The target is calpastatin, or possibly a single domain of it, and the binder is a nanobody of 112 residues.

Target sequence: MSDRHDLQRFVSAQETVWQQVIAELRSGHKRTHWMWFVFPQLQGLGHSAMARRYAISGLDEATAYLEHELLGSRLKTCCEIVNSLEGASVAQVFGHPDDLKFHSSMTLFAHVAGEQSPYQAALIKYFNGQEDAQTLRLLKQ

Starting nanobody: EVQLVESGGGLVQAGGSLRLSCVASGITLEDNYNAWYRQPPGNERDWVATINNDKTYYADSVKGRFTVSRDNAKNTLYLQMNSLEPEDTATYYCWDYDNNIWGQGTLVTVSS

Structure prediction before any mutation:
């Protein structure tokens, strides 16, 4: 079966930085620049070359991402680390504007994975259960 | 070559105003997050303001006094700083999120 969404783009991008991503998340402070391809967001939220390259095209691709053996497990792992942090706001962990990107990403994947997912847990812990309004608007179009 | 070049810093009395500029070359600022950060003497860089398309965001310490804007035709990011306070003394840096490119900074000194 070919990779109809080109999920390989995420695999390749993550391969070069994966250990750094995990170390930074465990420390509770993102320091290097990897947000687009570790916490992907829905298409239409950014228009730069990087934003378009790593945008998720819709619910079909988001589902495929979560079902991907490597990418799905990695997203779950990253999200669970963030959910385990004590005493930090999302702004302290990710900085601006990556805090906004985390919100949009967790909204997208919670929409696919459901209320018992770590992505929903992130929305509850860091955003009072509120979904990202821009992501919801784009999903309804 | 990709560069961000800040200008417009200087010495200003408390209560005064300055307008900082950041000209981008080699990249296009449009459709991206662009931000101003500042580094007070002896301290870490602090976020000041961000613009993405027509949305703007401000740190609480500058809200109501500073305005970030972008002129896409000139590929230039601006920070209008009003009602300046001595606490605003810092080196101000512009930042392009997608390319992770920082300018060299421009020093703003606010005298009491």
């Amino acid at each position: 079966m070919s990779d109809r969404h080109d999920l390989q783009r995420f695999v390749s991008a993550q391969e070069t930085v994966w250990q750094q991503v995990i170390a930074e998340l465990r420390s509770g402070h993102k320091r290097t620049h990897w947000m687009w391809f570790v916490f992907p967001q829905l298409q239409g939220l950014g228009h730069s070359a990087m934003a378009r390259r790593y945008a998720i095209s819709g619910l079909d691709e988001a589902t495929a991402y979560l079902e991907h053996e490597l990418l799905g497990s990695r997203l779950k792992t990253c999200c669970e680390i963030v959910n385990s942090l004590e005493g930090a706001s999302v702004a302290q962990v990710f900085g601006h504007p990556d805090d906004l990107k985390f919100h949009s990403s967790m909204t997208l994947f919670a929409h696919v994975a459901g209320e018992q997912s770590p992505y929903q847990a992130a929305l509850i812990k860091y955003f009072n259960g509120q979904e990202d309004a821009q992501t919801l608007r784009l999903l309804k179009q | 070559e990709v560069q961000l070049v800040e200008s417009g810093g200087g010495l200003v009395q408390a209560g005064g105003s300055l307008r900082l500029s950041c000209v981008a070359s080699g990249i296009t600022l449009e459709d991206n997050y662009n931000a101003w950060y500042r580094q007070p003497p002896g301290n870490e860089r602090d976020w000041v303001a961000t613009i993405n398309n027509d949305k703007t965001y401000y740190a609480d310490s500058v809200k109501g006094r500073f305005t970030v804007s972008r002129d896409n035709a000139k590929n230039t990011l601006y920070l209008q700083m009003n009602s300046l306070e001595p606490e605003d003394t810092a080196t101000y840096y512009c930042w392009d999120y997608d390319n992770n490119i920082w300018g060299q900074g421009t020093l703003v000194t606010v005298s009491s």

The site includes loop residues His33, Trp36, Leu45 to Ser48, His96 and Pro97 of the target, together with its helical residues Asp98, Leu100 and Lys101. Both chains are numbered sequentially, so nanobody positions follow no antibody numbering scheme. Every structure and outcome here comes from computation, and none has been measured.

At the start, the binder's CDR3 lies against target His33, Trp36, Ser48 and the stretch from Pro97 to Lys101. CDR1 meets His47, Pro97 and Lys101, while CDR2 and the framework gather around His96. Each step mutates the running best and is compared with it.

The first step is Y97L, in CDR3, and I'd call it a large loss for predicted binding. The binder's Tyr97 rests against target His33, Trp36, Pro97, Asp98 and Lys101. Its side chain hydrogen-bonds to target Asp98, and its backbone to His33. Leucine has neither the broad ring nor the hydroxyl, which probably explains why the variant cannot be placed reliably on the target.

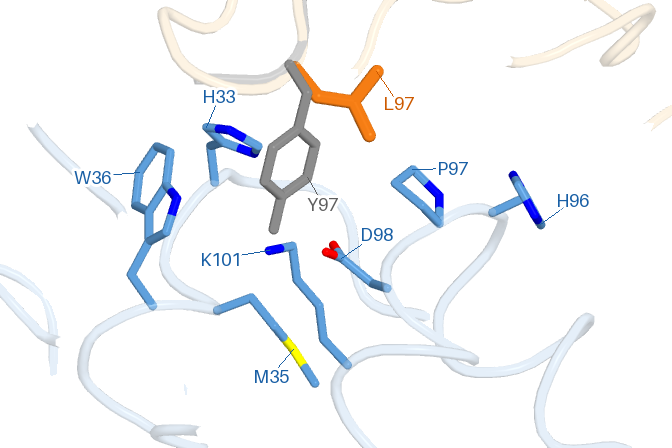
Y97L overlaid on the earlier pose near target His33, Trp36 and Asp98, with the old side chain gray, the new one orange and target residues blue. Only one of the repeated predictions is pictured each time, with dashes for its possible hydrogen bonds; the text follows the consensus of the predictions, so the two can differ.

The Y33W variant, in CDR1, is a keeper, predicted to bind far better. The binder's tyrosine touched target Pro97 and Lys101, whereas tryptophan touches Pro97 and Leu100. The larger indole plausibly covers this nonpolar patch more fully, even though binder Trp95 loses its own contact with Pro97. This becomes the running best.

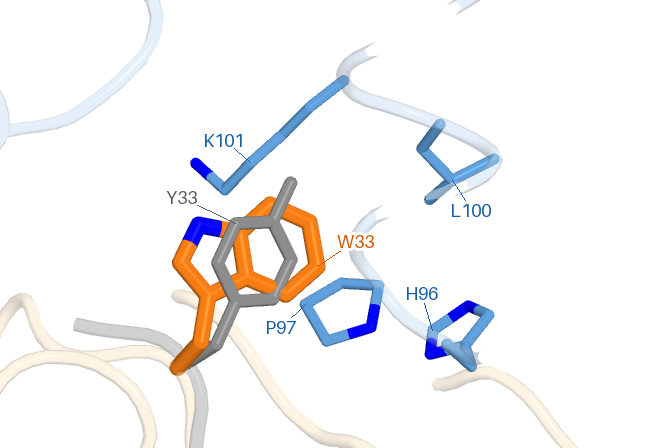
Y33W beside target Pro97, Leu100 and Lys101.

With D98N, in CDR3, predicted affinity is far lower than that of the running best. The binder's Asp98 sits against target Ser48 and hydrogen-bonds to it. Asparagine is nearly the same size but neutral, and no dependable complex emerges, suggesting that the carboxylate itself matters.

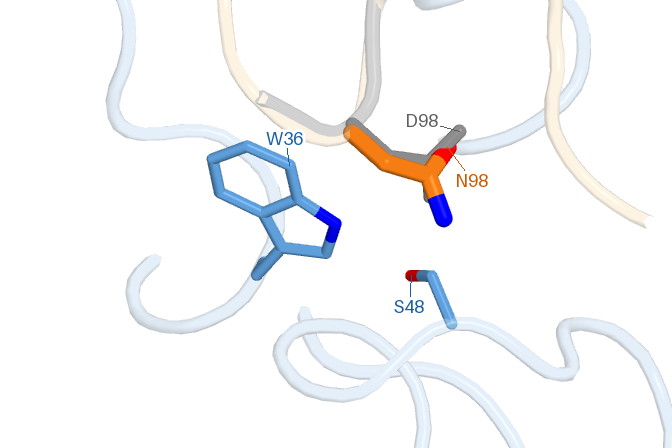
D98N overlaid on the earlier pose near target Trp36 and Ser48.

K55S/Y97E ranks as a heavy loser for predicted binding, and its placement is uncertain. In CDR2, binder Lys55 only grazed target Gln134. The likelier cause is Glu97, which removes the ring and would put a negative charge near target Asp98, although the mutations are not tested separately.

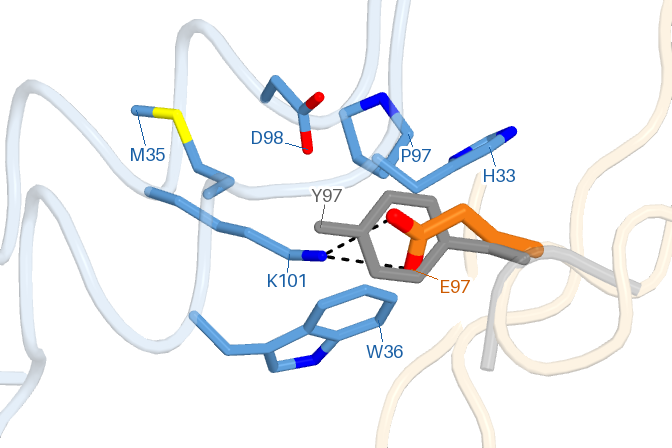
Y97E among target His33, Trp36, Asp98 and Lys101.

The Y57F variant, in CDR2, brings no predicted gain or loss. Phenylalanine lies against target His96 and Leu100 just as tyrosine does, so the hydroxyl seems dispensable. The running best keeps Tyr57.

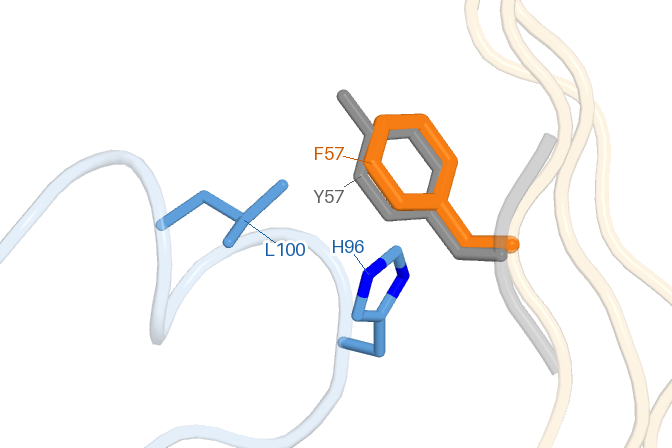
Y57F beside target His96 and Leu100.

For N100Q, in CDR3, modelled affinity is lower. Glutamine still touches target His33, as asparagine did, but binder Trp95 loses its contact with that histidine. The extra methylene may disturb how the two binder residues share it.

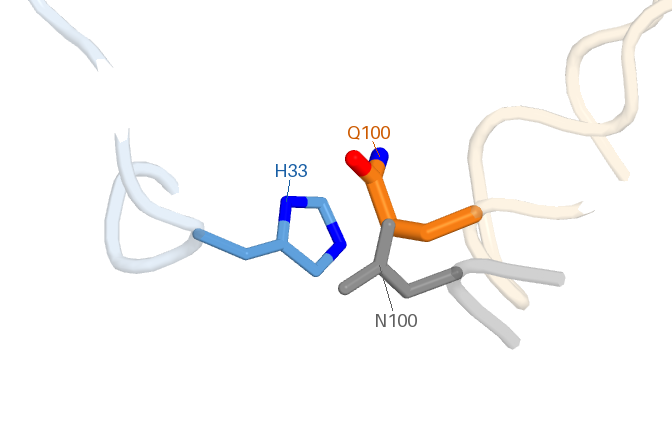
N100Q beside target His33.

I'd call N100H a large predicted loss. Here a rigid imidazole replaces the binder's small amide next to target His33, and no convincing binding arrangement is found. Taken with glutamine, this suggests little room for a larger side chain.

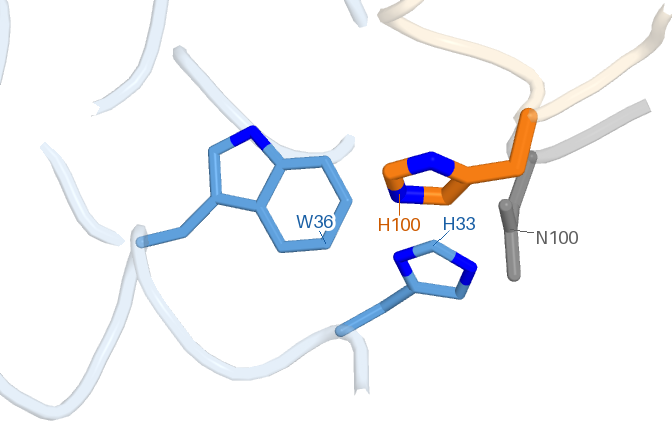
N100H near target His33 and Trp36.

The W33Y/N52G/N100D variant is one to drop, predicted to bind worse. Binder Tyr33 keeps target Pro97 but gives up Leu100, Asp100 still touches target His33, and position 52 makes no lasting contact before or after. Elsewhere, binder Asp31 and Asn53 gain hydrogen bonds to the backbone of target Ser48 and Leu45, respectively. Binder Trp95 regains Pro97, while binder Asp98 fits less closely against Ser48. Undoing the favorable tryptophan may be enough to account for the loss.

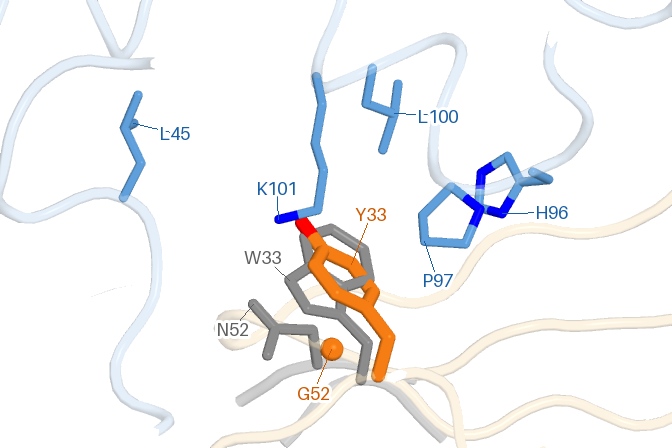
W33Y and N52G with target Leu45, Pro97 and Leu100.

With T50S/N52H/N99D, predicted affinity is higher. In CDR2, Ser50 keeps threonine's hydrogen bond to target His96 while shedding its packing there, and His52 now brushes target Leu45 and Gly46. In CDR3, position 99 still has no stable contact, but neighboring Asp98 gains one with target Trp36. No single mutation can be credited, and all three pass into the running best.

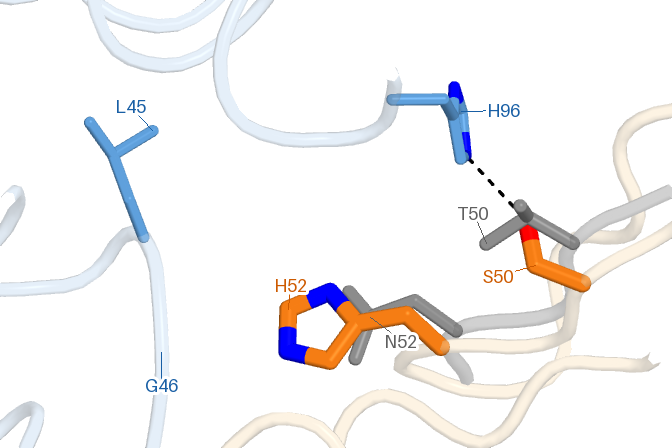
T50S and N52H with target Leu45, Gly46 and His96.

Y97I counts as a large loss for predicted binding. The binder's isoleucine retains the backbone hydrogen bond to target His33 and contact with Pro97. It loses the packing against target His33, Trp36, Asp98 and Lys101, along with the hydrogen bond to Asp98. As with leucine, a nonpolar side chain alone appears insufficient.

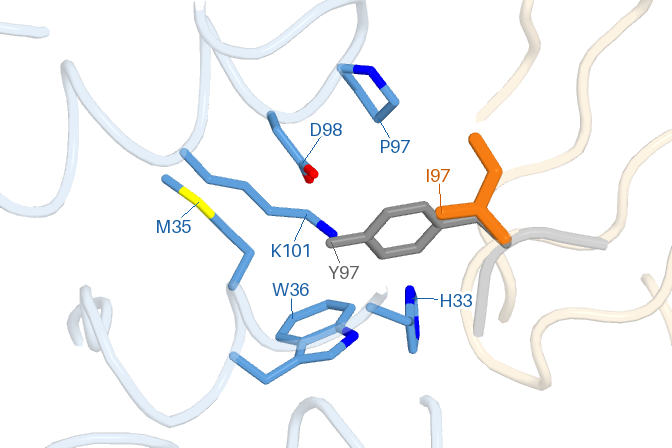
Y97I among target His33, Trp36, Pro97 and Asp98.

The S50N variant is set aside, with weaker binding predicted. The binder's asparagine hydrogen-bonds to target His96, as serine does, and also presses against it. These contacts do not explain the loss, though a short hydroxyl side chain may simply fit better.

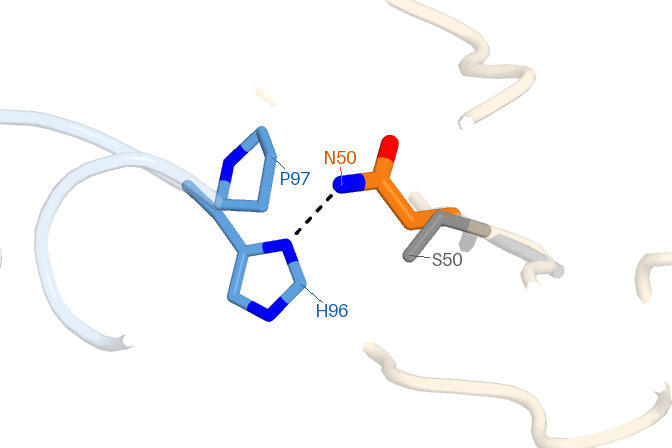
S50N beside target His96 and Pro97.

For D98L, computed affinity falls sharply. The binder's aspartate touches target Trp36 and Ser48, and leucine's side chain cannot replace its hydrogen bond to the serine. The complex becomes uncertain, as with asparagine, again pointing to the carboxylate.

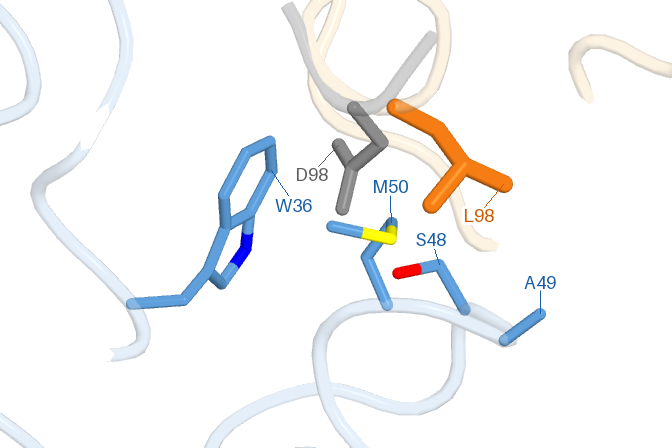
D98L overlaid on the earlier pose near target Trp36, Ser48 and Met50.

I'd call N53Q/Y57H/D98V a heavy predicted loss, with no trustworthy structure. In the running best, Asn53 hydrogen-bonds to the backbone of target Leu45, Tyr57 covers target His96 and Leu100, and Asp98 holds target Ser48. The variant lengthens the first, makes the second smaller and more polar, and strips the charge from the third. Earlier losses at position 98 make valine a likely contributor.

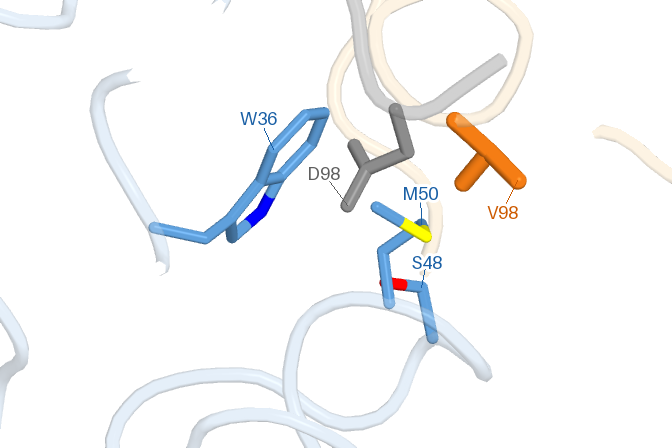
D98V overlaid on the earlier pose near target Trp36, Ser48 and Met50.

The D31V/N53G variant is a keeper, predicted to bind better. In CDR1, aspartate touched target His47, and valine touches both His47 and Ser48. Binder Gly53 gives up the hydrogen bond to target Leu45, so that bond is evidently not essential. Valine's closer fit or glycine's flexibility could be responsible, and both join the running best.

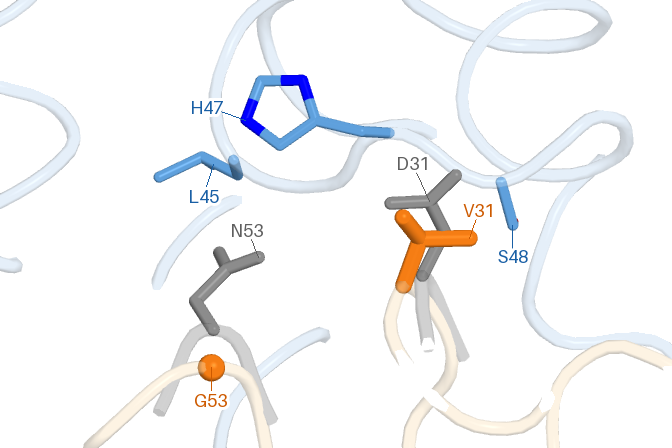
D31V and N53G with target Leu45, His47 and Ser48.

With N32S/Y57V/Y97F, predicted affinity is far lower and the binding mode is unresolved. Binder Asn32, in CDR1, only skimmed target Ser48. Val57 removes the ring beside target His96 and Leu100, and Phe97 removes the hydroxyl that bonds to target Asp98. Either could be costly, but this step cannot separate them.

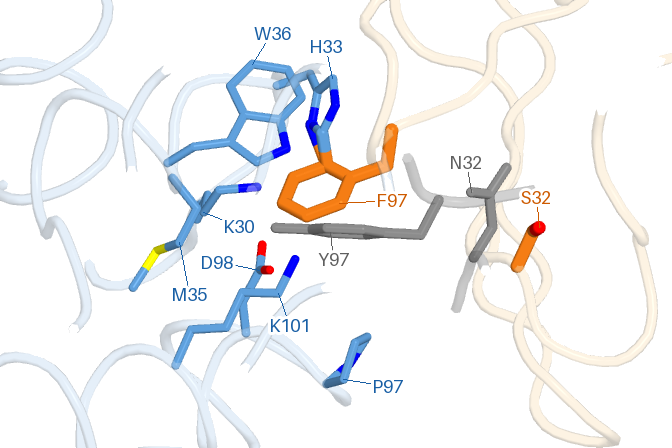
Y97F and N32S with target His33, Trp36 and Asp98.

V31I/Y57N is a large loser for predicted binding and yields no reliable complex. Isoleucine adds bulk where the binder's valine met target His47 and Ser48, while asparagine puts a small polar group where a ring met His96 and Leu100. The second is the more drastic change and, by inference, the likelier cause.

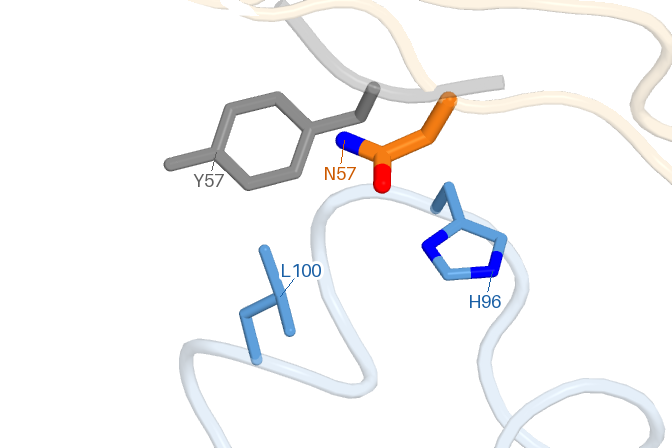
Y57N beside target His96 and Leu100.

The W95Q/Y97W/D98Y variant is dropped, predicted to bind far worse. It removes the binder's indole from beside target His33, enlarges the ring at position 97 while deleting its hydroxyl, and replaces the carboxylate at target Ser48. The nanobody finds no settled position, and the blame cannot be divided among these CDR3 mutations.

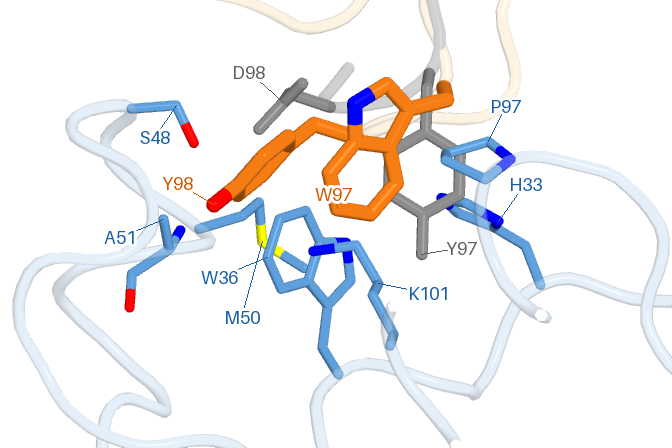
Y97W and D98Y overlaid on the earlier pose near target His33, Trp36 and Ser48.

The best design overall carries D31V/Y33W/T50S/N52H/N53G/N99D. It is predicted to bind far better than the starting nanobody, with a confidently modelled interface.

Final nanobody: EVQLVESGGGLVQAGGSLRLSCVASGITLEVNWNAWYRQPPGNERDWVASIHGDKTYYADSVKGRFTVSRDNAKNTLYLQMNSLEPEDTATYYCWDYDDNIWGQGTLVTVSS

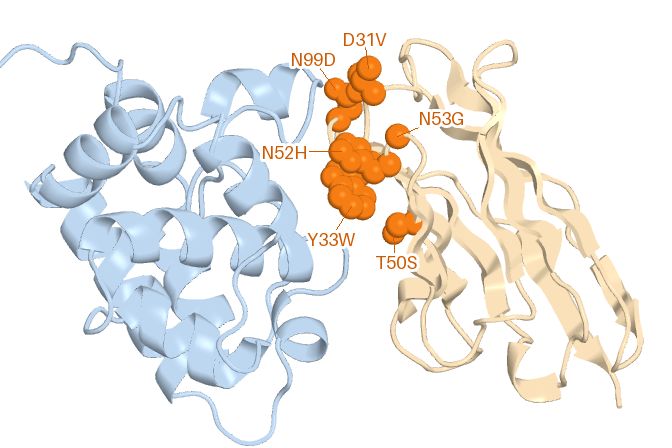
The final complex, with the target pale blue, the binder pale orange and side chains that differ from the start as orange spheres.

Against this target, the predictions favor a CDR3 built around two residues. Binder Tyr97 spreads its ring across target His33, Trp36, Pro97 and Lys101 and hydrogen-bonds to target Asp98, while binder Asp98 offers a carboxylate to Ser48. Beside them, Trp95 and a compact Asn100 share target His33.

The target's His96, Pro97 and Leu100 appear to suit aromatic partners: tryptophan at binder position 33, and tyrosine or phenylalanine at 57. Target His96 also meets framework Trp47, takes a hydrogen bond on its backbone from Tyr37, and bonds to a small hydroxyl side chain at binder position 50. Valine at binder position 31 fits against target His47 and Ser48, though its benefit is seen only together with Gly53.

The predictions disfavor aliphatic replacements for binder Tyr97, neutral replacements for Asp98, larger side chains at 100 and asparagine at 50. Giving up the six-membered ring at 57 also looks risky, although that evidence comes only from combined mutations.